# Edits to a minibinder against a DUF5615 domain-containing protein

The target was a DUF5615 domain-containing protein from Sphingomonadaceae.

Target sequence: MKFFADHCVPESACKLLEGRGHTVIRLRDVLPTDTPDPIVAKAAQDSDAILLTHDGDFKAVAPRIPIGQRNRFRKLSKVHLAVEHVKSESRLGEAITLVEFEWVSAQKRRDRRVHVVVQPSVIKTHR

Starting binder sequence: QAMRSLRFHLRVMESFIEDGDLENAMVAFVRMAKELREEIEKHGGEHGSELRRIAARLVRLFRRLVRLRRRRRRRRQQ

This is the structural model for those sequences.
Amino acid sequence: MKFFADHCVPESACKLLEGRGHTVIRLRDVLPTDTPDPIVAKAAQDSDAILLTHDGDFKAVAPRIPIGQRNRFRKLSKVHLAVEHVKSESRLGEAITLVEFEWVSAQKRRDRRVHVVVQPSVIKTHR
Amino acid sequence: QAMRSLRFHLRVMESFIEDGDLENAMVAFVRMAKELREEIEKHGGEHGSELRRIAARLVRLFRRLVRLRRRRRRRRQQ
């Protein structure tokens, strides 16, 4: 899998993913921290990458669909680390096998989208 | 690093235009224009050949964006 790691994702979480054979693009290495969310979302979607972030809604992509238009980011895959930053590596390590299974399942569907929310005690999946 | 960001934004702007998302294409343009100006100012007005090529391509994409926005307005008025 390919991941786009948002600016706040710790390096230890990136290394965990690379240790499992995944590709990780660290957005802090290529983009300023104030880059608008639609730019990041478009790049991730166009690359078939999973956006790894601490920001739950990724504000610019989910709640603002103009009347008469489809969600332009409906194919965006996202893993939301809804935990404290210090817990990112450990909780991702506990969730990553589920993320991998969800990715394989999504490749059998036409939308090909993964949406996982990692909370302190629960891991939620959305279609 | 700055050159990677400029190339990244340019590619994203073009992709928004191709998808007909002219609003987010404008967001990408505004961001890219700001970054380009900052890069020119940081180097004291000095320009590398790659920076000039990026600027020229940005101008071409902006002209295309303007044309497409004009067509969309005319169609809504008819």

All structures and binding effects described here are model predictions, and experiments might show otherwise.

## Histidine 9 to asparagine, glutamate 23 to threonine and lysine 34 to glutamate

In the binder's first helix, His9 lay against target Ile39. In its second, Glu23 grazed target Arg72, and Lys34 had no lasting contact. Predicted affinity after the three edits decreased sharply relative to the starting design, which was kept. The variant could not be placed reliably on the target, so no contact explained the loss, and no single edit could be blamed.

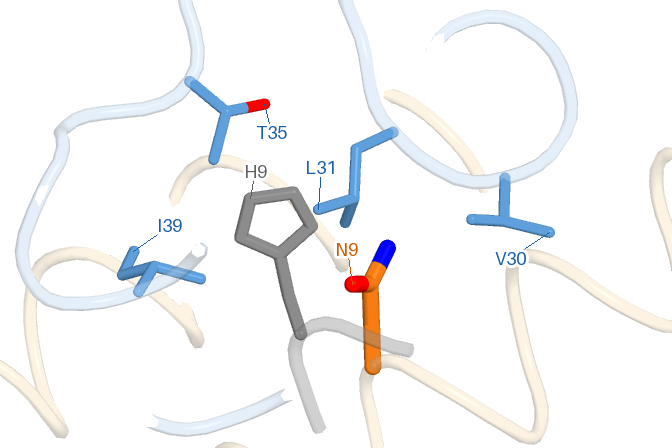
Histidine 9 to asparagine near target Val30, Leu31, Thr35 and Ile39, with the old side chain in gray, the new one in orange and target residues in blue. In every panel, a dashed line is a polar contact in that particular model; the text follows the consensus of the predictions, so the two can differ.

## Glutamate 35 to tyrosine

Binder Glu35, in the second helix, only brushed target Pro32. Modelled engagement of the target by the tyrosine variant persisted essentially unchanged, and the edit was not adopted. Tyr35 rested against Pro32, as aromatic rings often do with proline, but this contact apparently added little by itself.

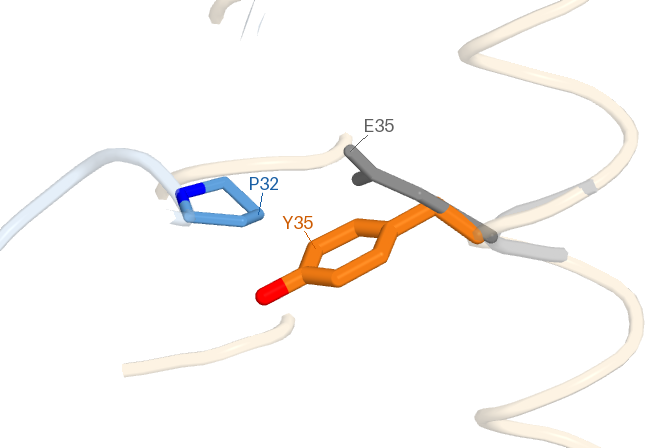
Glutamate 35 to tyrosine beside target Pro32.

## Serine 5 to alanine

Binder Ser5, early in the first helix, lightly touched target Val30, Leu31 and Pro32. Alanine here was a probable impairment to binding, and the starting design stood. No dependable bound arrangement emerged, and the serine's faint contacts did not explain why removing its hydroxyl mattered in this setting.

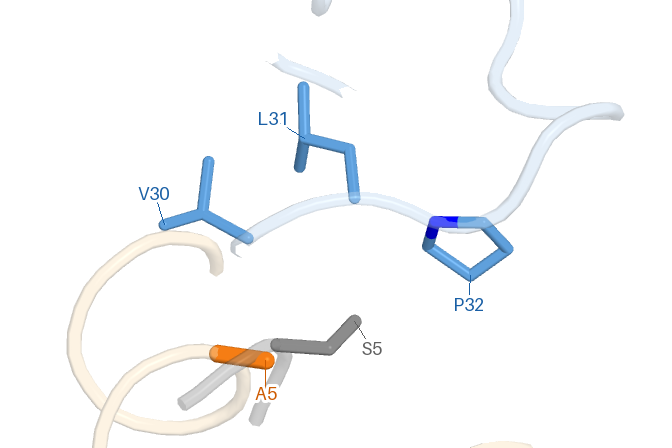
Serine 5 to alanine near target Val30, Leu31 and Pro32.

## Glutamine 1 to glutamate

Gln1, at the binder's amino terminus, skimmed target Arg28, Asp29 and Val30. With glutamate in its place, binding was predicted to be poorer, and the edit was dropped. The variant's position on the target was uncertain. A negative charge near Asp29 may have been unfavorable, although Arg28 was also close by.

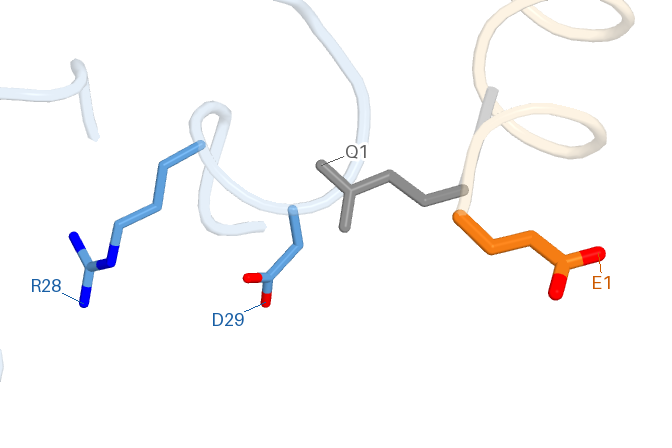
Glutamine 1 to glutamate near target Arg28 and Asp29.

## Serine 5 to alanine, arginine 31 to alanine and glutamate 35 to tyrosine

This variant combined the earlier edits at binder Ser5 and Glu35 with one at Arg31. That second-helix arginine lay across target Pro32, Asp34, Pro36 and Ile39 and formed a salt bridge with Asp34. The variant showed better predicted binding and became the best design so far, carrying all three edits forward.

Ala5 just reached target Val30, Ala31 sat against Pro36, and Tyr35 rested on Pro32. Binder Lys34 took over the salt bridge to target Asp34. Removing the long arginine may have let the helix settle against the proline-containing loop while lysine supplied the charge. However, arginine 31 to alanine was not tested alone and the other two edits had not helped singly, so the gain could be assigned only to the combination.

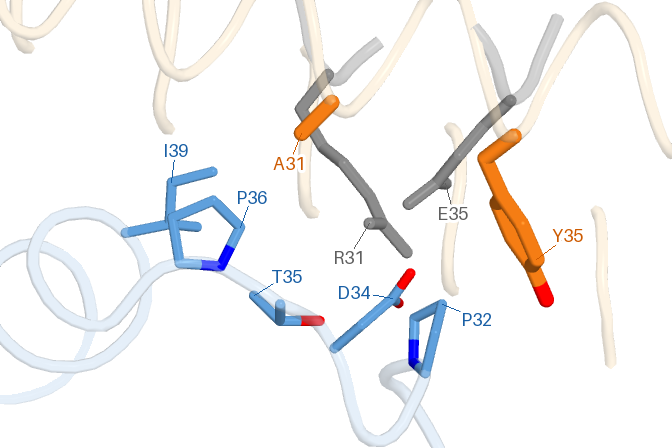
Arginine 31 to alanine and glutamate 35 to tyrosine, with target Pro32, Asp34, Thr35, Pro36 and Ile39.

## Aspartate 19 to asparagine

Binder Asp19, late in the first helix, formed a salt bridge with target Lys42 but also lay near the like-charged Asp46. Predicted affinity following the edit decreased against the best design so far, and aspartate was retained. Neutral Asn19 made only glancing contact with Lys42, suggesting that the salt bridge was worth more than any relief from repulsion by Asp46.

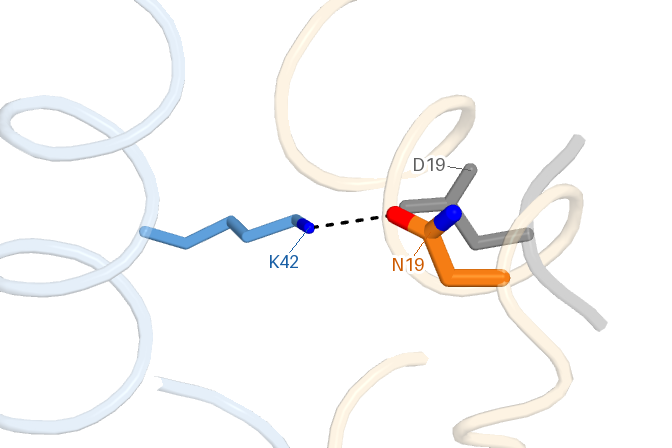
Aspartate 19 to asparagine beside target Lys42.

## Lysine 34 to glutamate

Binder Lys34 now paired with target Asp34. Computed engagement of the target by the glutamate variant waned, and the lysine stayed. Glu34 held no persistent contact, probably because the charge reversal replaced attraction to the aspartate with repulsion. The same edit had been part of the first variant, though Lys34 had no salt bridge to lose then.

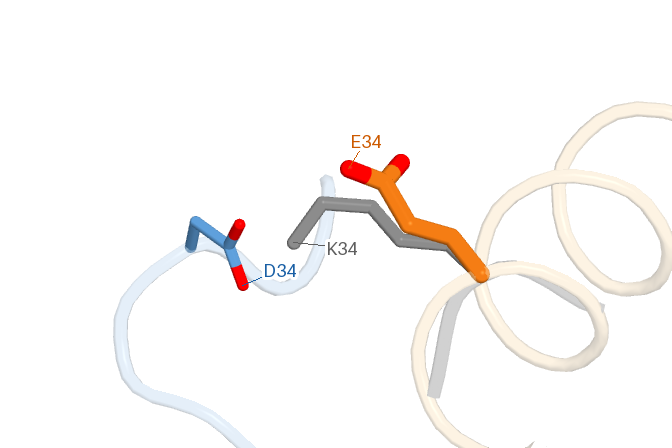
Lysine 34 to glutamate beside target Asp34.

## Arginine 4 to lysine

Binder Arg4, near the start of the first helix, had no consistent contact with the target. Lysine was a probable wash for binding and was not adopted. Lys4 likewise stayed free of the target, as might be expected of a conservative exchange at the periphery. Binder Phe8 gained contact with target Val30, and His9 with Leu31, without evident benefit.

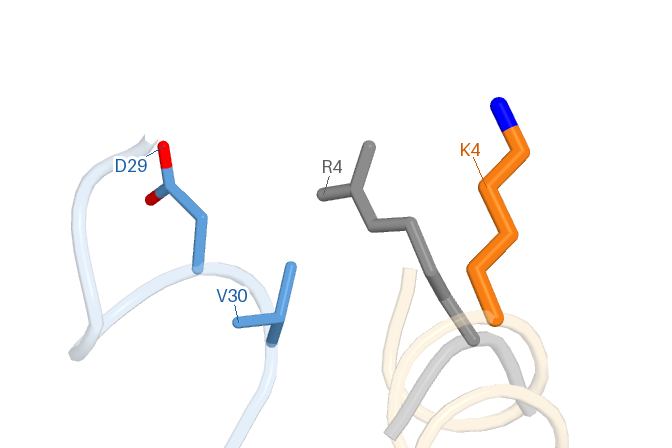
Arginine 4 to lysine near target Asp29 and Val30.

## Histidine 9 to glutamine

Binder His9 still lay against target Ile39. With glutamine substituted, binding was expected to be comparable, so the best design so far was unchanged. Gln9 leaned on target Leu31 instead. Moving a polar side chain from one hydrophobic neighbor to another was plausibly an even trade.

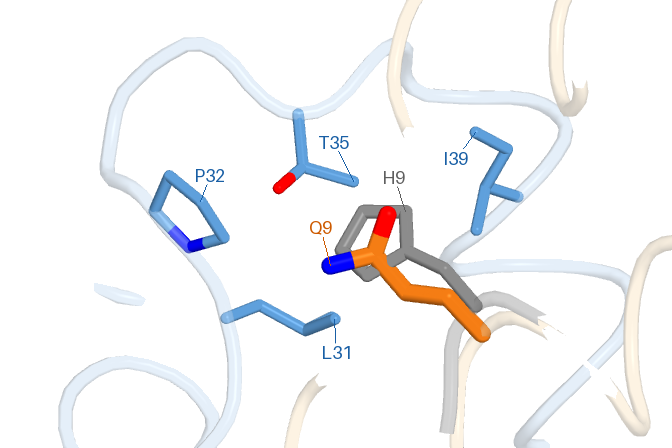
Histidine 9 to glutamine among target Leu31, Pro32, Thr35 and Ile39.

## Alanine 31 to methionine

Binder Ala31 sat against target Pro36. The methionine variant showed poorer predicted binding and was set aside. Met31 touched both Asp34 and Pro36, binder Tyr35 gained a hydrogen bond to Asp34, and Phe8 reached Val30. However, binder Val12 lost its contact with target Ile39. The longer side chain may have propped the helices away from that hydrophobic surface, consistent with the earlier gain when arginine was removed alongside other edits.

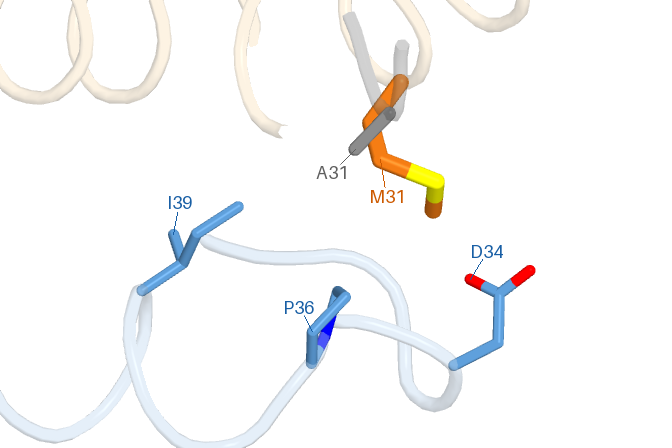
Alanine 31 to methionine with target Asp34, Pro36 and Ile39.

## Asparagine 24 to glutamine

Binder Asn24, early in the second helix, rested on target Pro38. Modelled affinity decreased after the edit, relative to the best design so far, and asparagine was kept. Gln24 still touched Pro38 and also reached Arg72, so no lost contact accounted for the result. Its amide, held one carbon farther out, may have been less well placed.

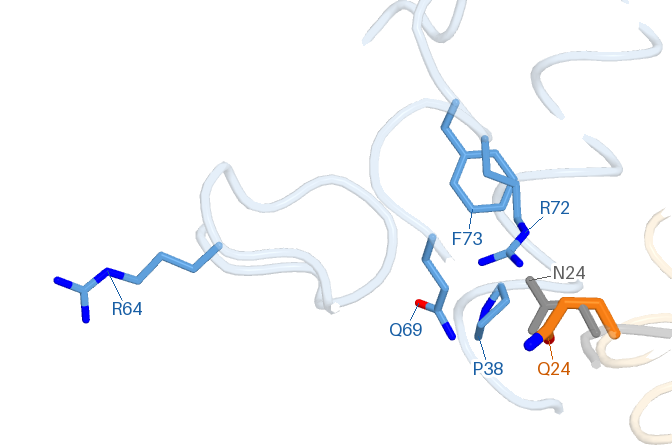
Asparagine 24 to glutamine near target Pro38, Arg64, Gln69, Arg72 and Phe73.

## Histidine 9 to methionine

Binder His9, in contact with target Ile39, was next replaced by a nonpolar residue. Predicted engagement of the target intensified, and this variant became the best design so far. Met9 lay against target Leu31. Glutamine had reached the same leucine without benefit, so the gain probably came from covering it with a hydrophobic side chain rather than an amide.

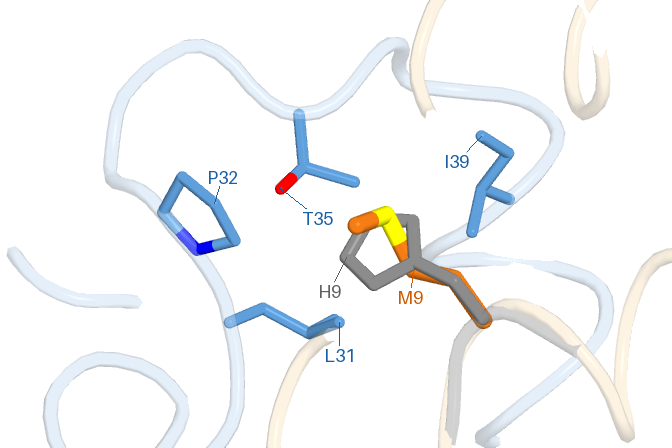
Histidine 9 to methionine among target Leu31, Pro32, Thr35 and Ile39.

## Tyrosine 35 to phenylalanine

Binder Tyr35 rested on target Pro32. Removing its hydroxyl was a probable wash for binding, and tyrosine was retained. Phe35 kept the proline contact, while binder Glu23 gained a salt bridge with target Arg72. The ring alone therefore seemed sufficient at position 35.

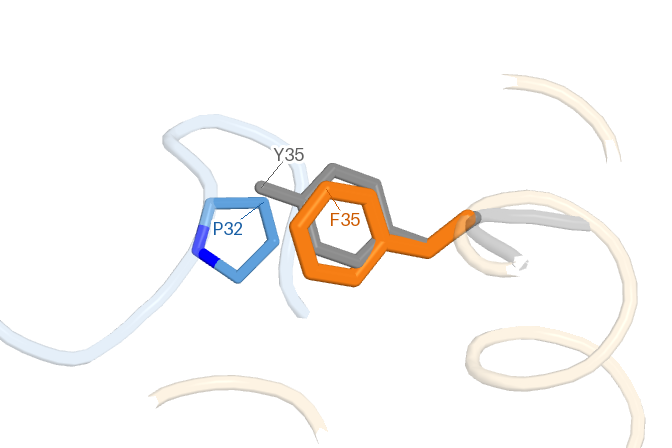
Tyrosine 35 to phenylalanine beside target Pro32.

## Asparagine 24 to methionine

Binder Asn24 remained against target Pro38. With methionine there, binding was predicted to be comparable, and the edit was not carried forward. Met24 touched Pro38 and Arg72, while binder Phe8 lost contact with target Phe4, and Phe16 with Ile39. Length alone thus seemed unlikely to explain the glutamine result, since a long nonpolar side chain was tolerated.

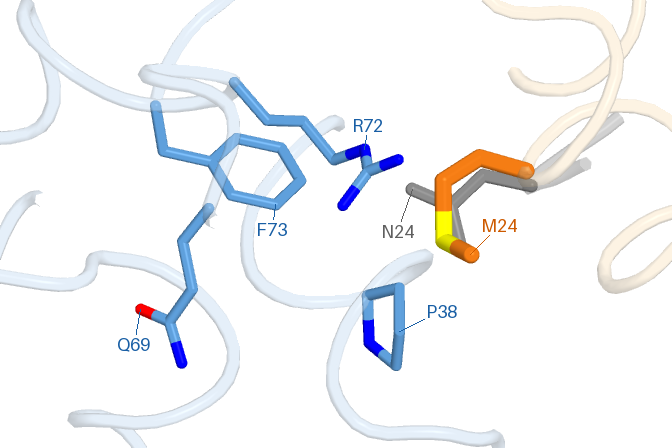
Asparagine 24 to methionine near target Pro38, Gln69, Arg72 and Phe73.

## Alanine 5 to glycine

Binder Ala5 lightly touched target Val30 and Leu31. The glycine variant showed essentially unchanged predicted binding, and alanine stayed. Gly5 made the same faint contacts, although binder Phe16 slipped off target Ile39. The methyl group apparently contributed little at this edge of the interface.

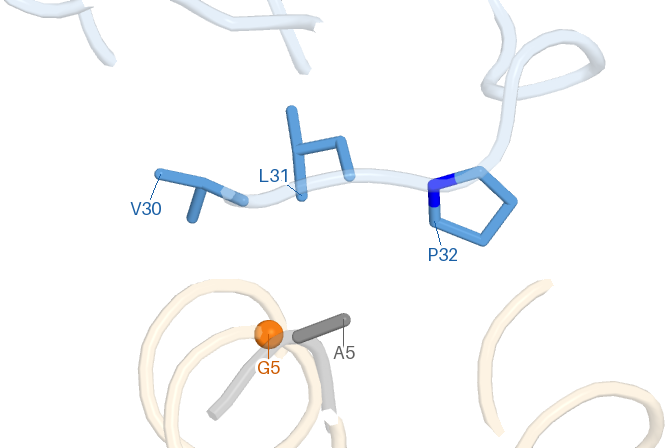
Alanine 5 to glycine near target Val30, Leu31 and Pro32.

## Alanine 5 to asparagine, glutamate 23 to alanine and asparagine 24 to glutamine

Binder Ala5 brushed target Val30 and Leu31, Glu23 was hydrogen-bonded to Gln69, and Asn24 lay on Pro38. Computed affinity following the three edits decreased against the best design so far, and none was kept.

Asn5 pressed against target Leu31 and Pro32 and hydrogen-bonded to the Leu31 backbone, while binder Gln1 bonded to the Arg28 backbone. Ala23 lost touch with the target, and Gln24 reached Pro38 and Arg72. Elsewhere, binder Met9 left Leu31, and Phe16 left Pro38 and Phe73. The new hydrogen bonds may not have made up for this lost hydrophobic packing. Glutamine at position 24 had been unfavorable alone, but the shares of the three edits could not be separated.

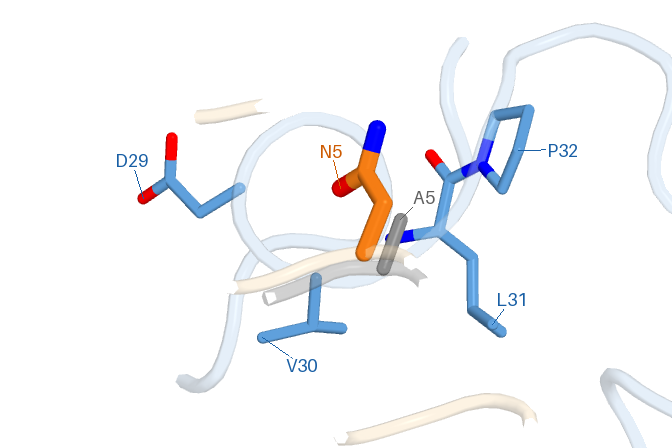
Alanine 5 to asparagine near target Asp29, Val30, Leu31 and Pro32.

## Phenylalanine 8 to leucine

Binder Phe8, in the first helix, contacted target Phe4, Leu31 and Ala43. Modelled engagement of the target by the leucine variant intensified, and the edit was adopted. Leu8 kept only the Leu31 contact, and binder Phe16 no longer touched Ile39. The contacts did not explain the gain, although the smaller side chain may have fitted more easily beside Met9.

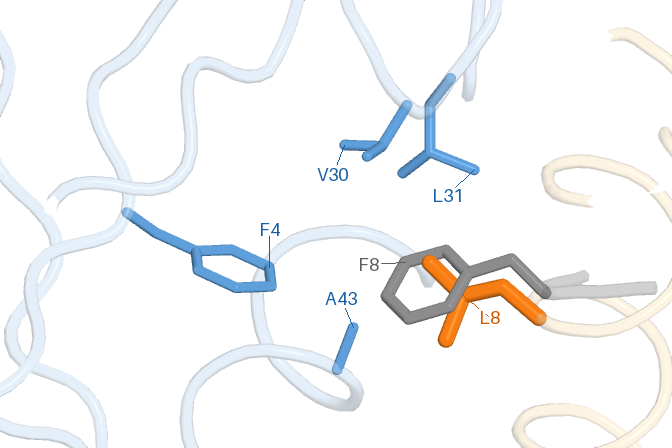
Phenylalanine 8 to leucine with target Phe4, Val30, Leu31 and Ala43.

## The resulting design

The leucine variant was the best design overall, with far better predicted binding than the start and a confidently modelled interface. It carried serine 5 to alanine, phenylalanine 8 to leucine, histidine 9 to methionine, arginine 31 to alanine and glutamate 35 to tyrosine.

Final binder sequence: QAMRALRLMLRVMESFIEDGDLENAMVAFVAMAKYLREEIEKHGGEHGSELRRIAARLVRLFRRLVRLRRRRRRRRQQ

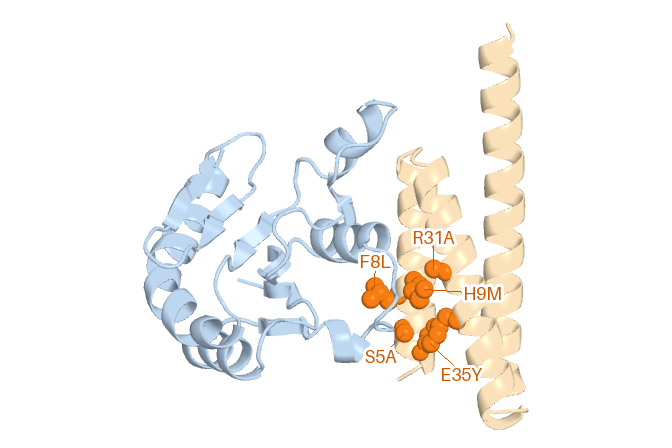
The final complex, with the target in pale blue, the binder in pale orange and side chains that differ from the start as orange spheres.

## What the predictions favor against this target

The predictions favored a hydrophobic center of moderately sized side chains. Binder Leu8 and Met9 covered target Leu31, with Met9 also reaching Pro32. Binder Val12 and Ala28 lay against target Ile39, and Phe16 against Pro38, Lys42 and Phe73, although these three binder positions were never varied. Along the target loop, the models preferred a small residue at binder position 31, which joined Val27 on Pro36. Either tyrosine or phenylalanine served at position 35 against Pro32.

Around this center, the predictions favored complementary charges: an acid at binder position 19 for target Lys42, and a base at position 34 for target Asp34. In the final model, binder Asp21 and Glu23 also paired with target Arg72, Ser15 hydrogen-bonded to Asp46, and Asn24 to Gln69.

The predictions argued against neutralizing binder Asp19, reversing the charge of Lys34, enlarging Ala31, or placing glutamine at position 24 or glutamate at position 1. Added contacts were a poor guide, particularly when packing was lost elsewhere, and an edit that was unfavorable alone could still belong to a favorable combination.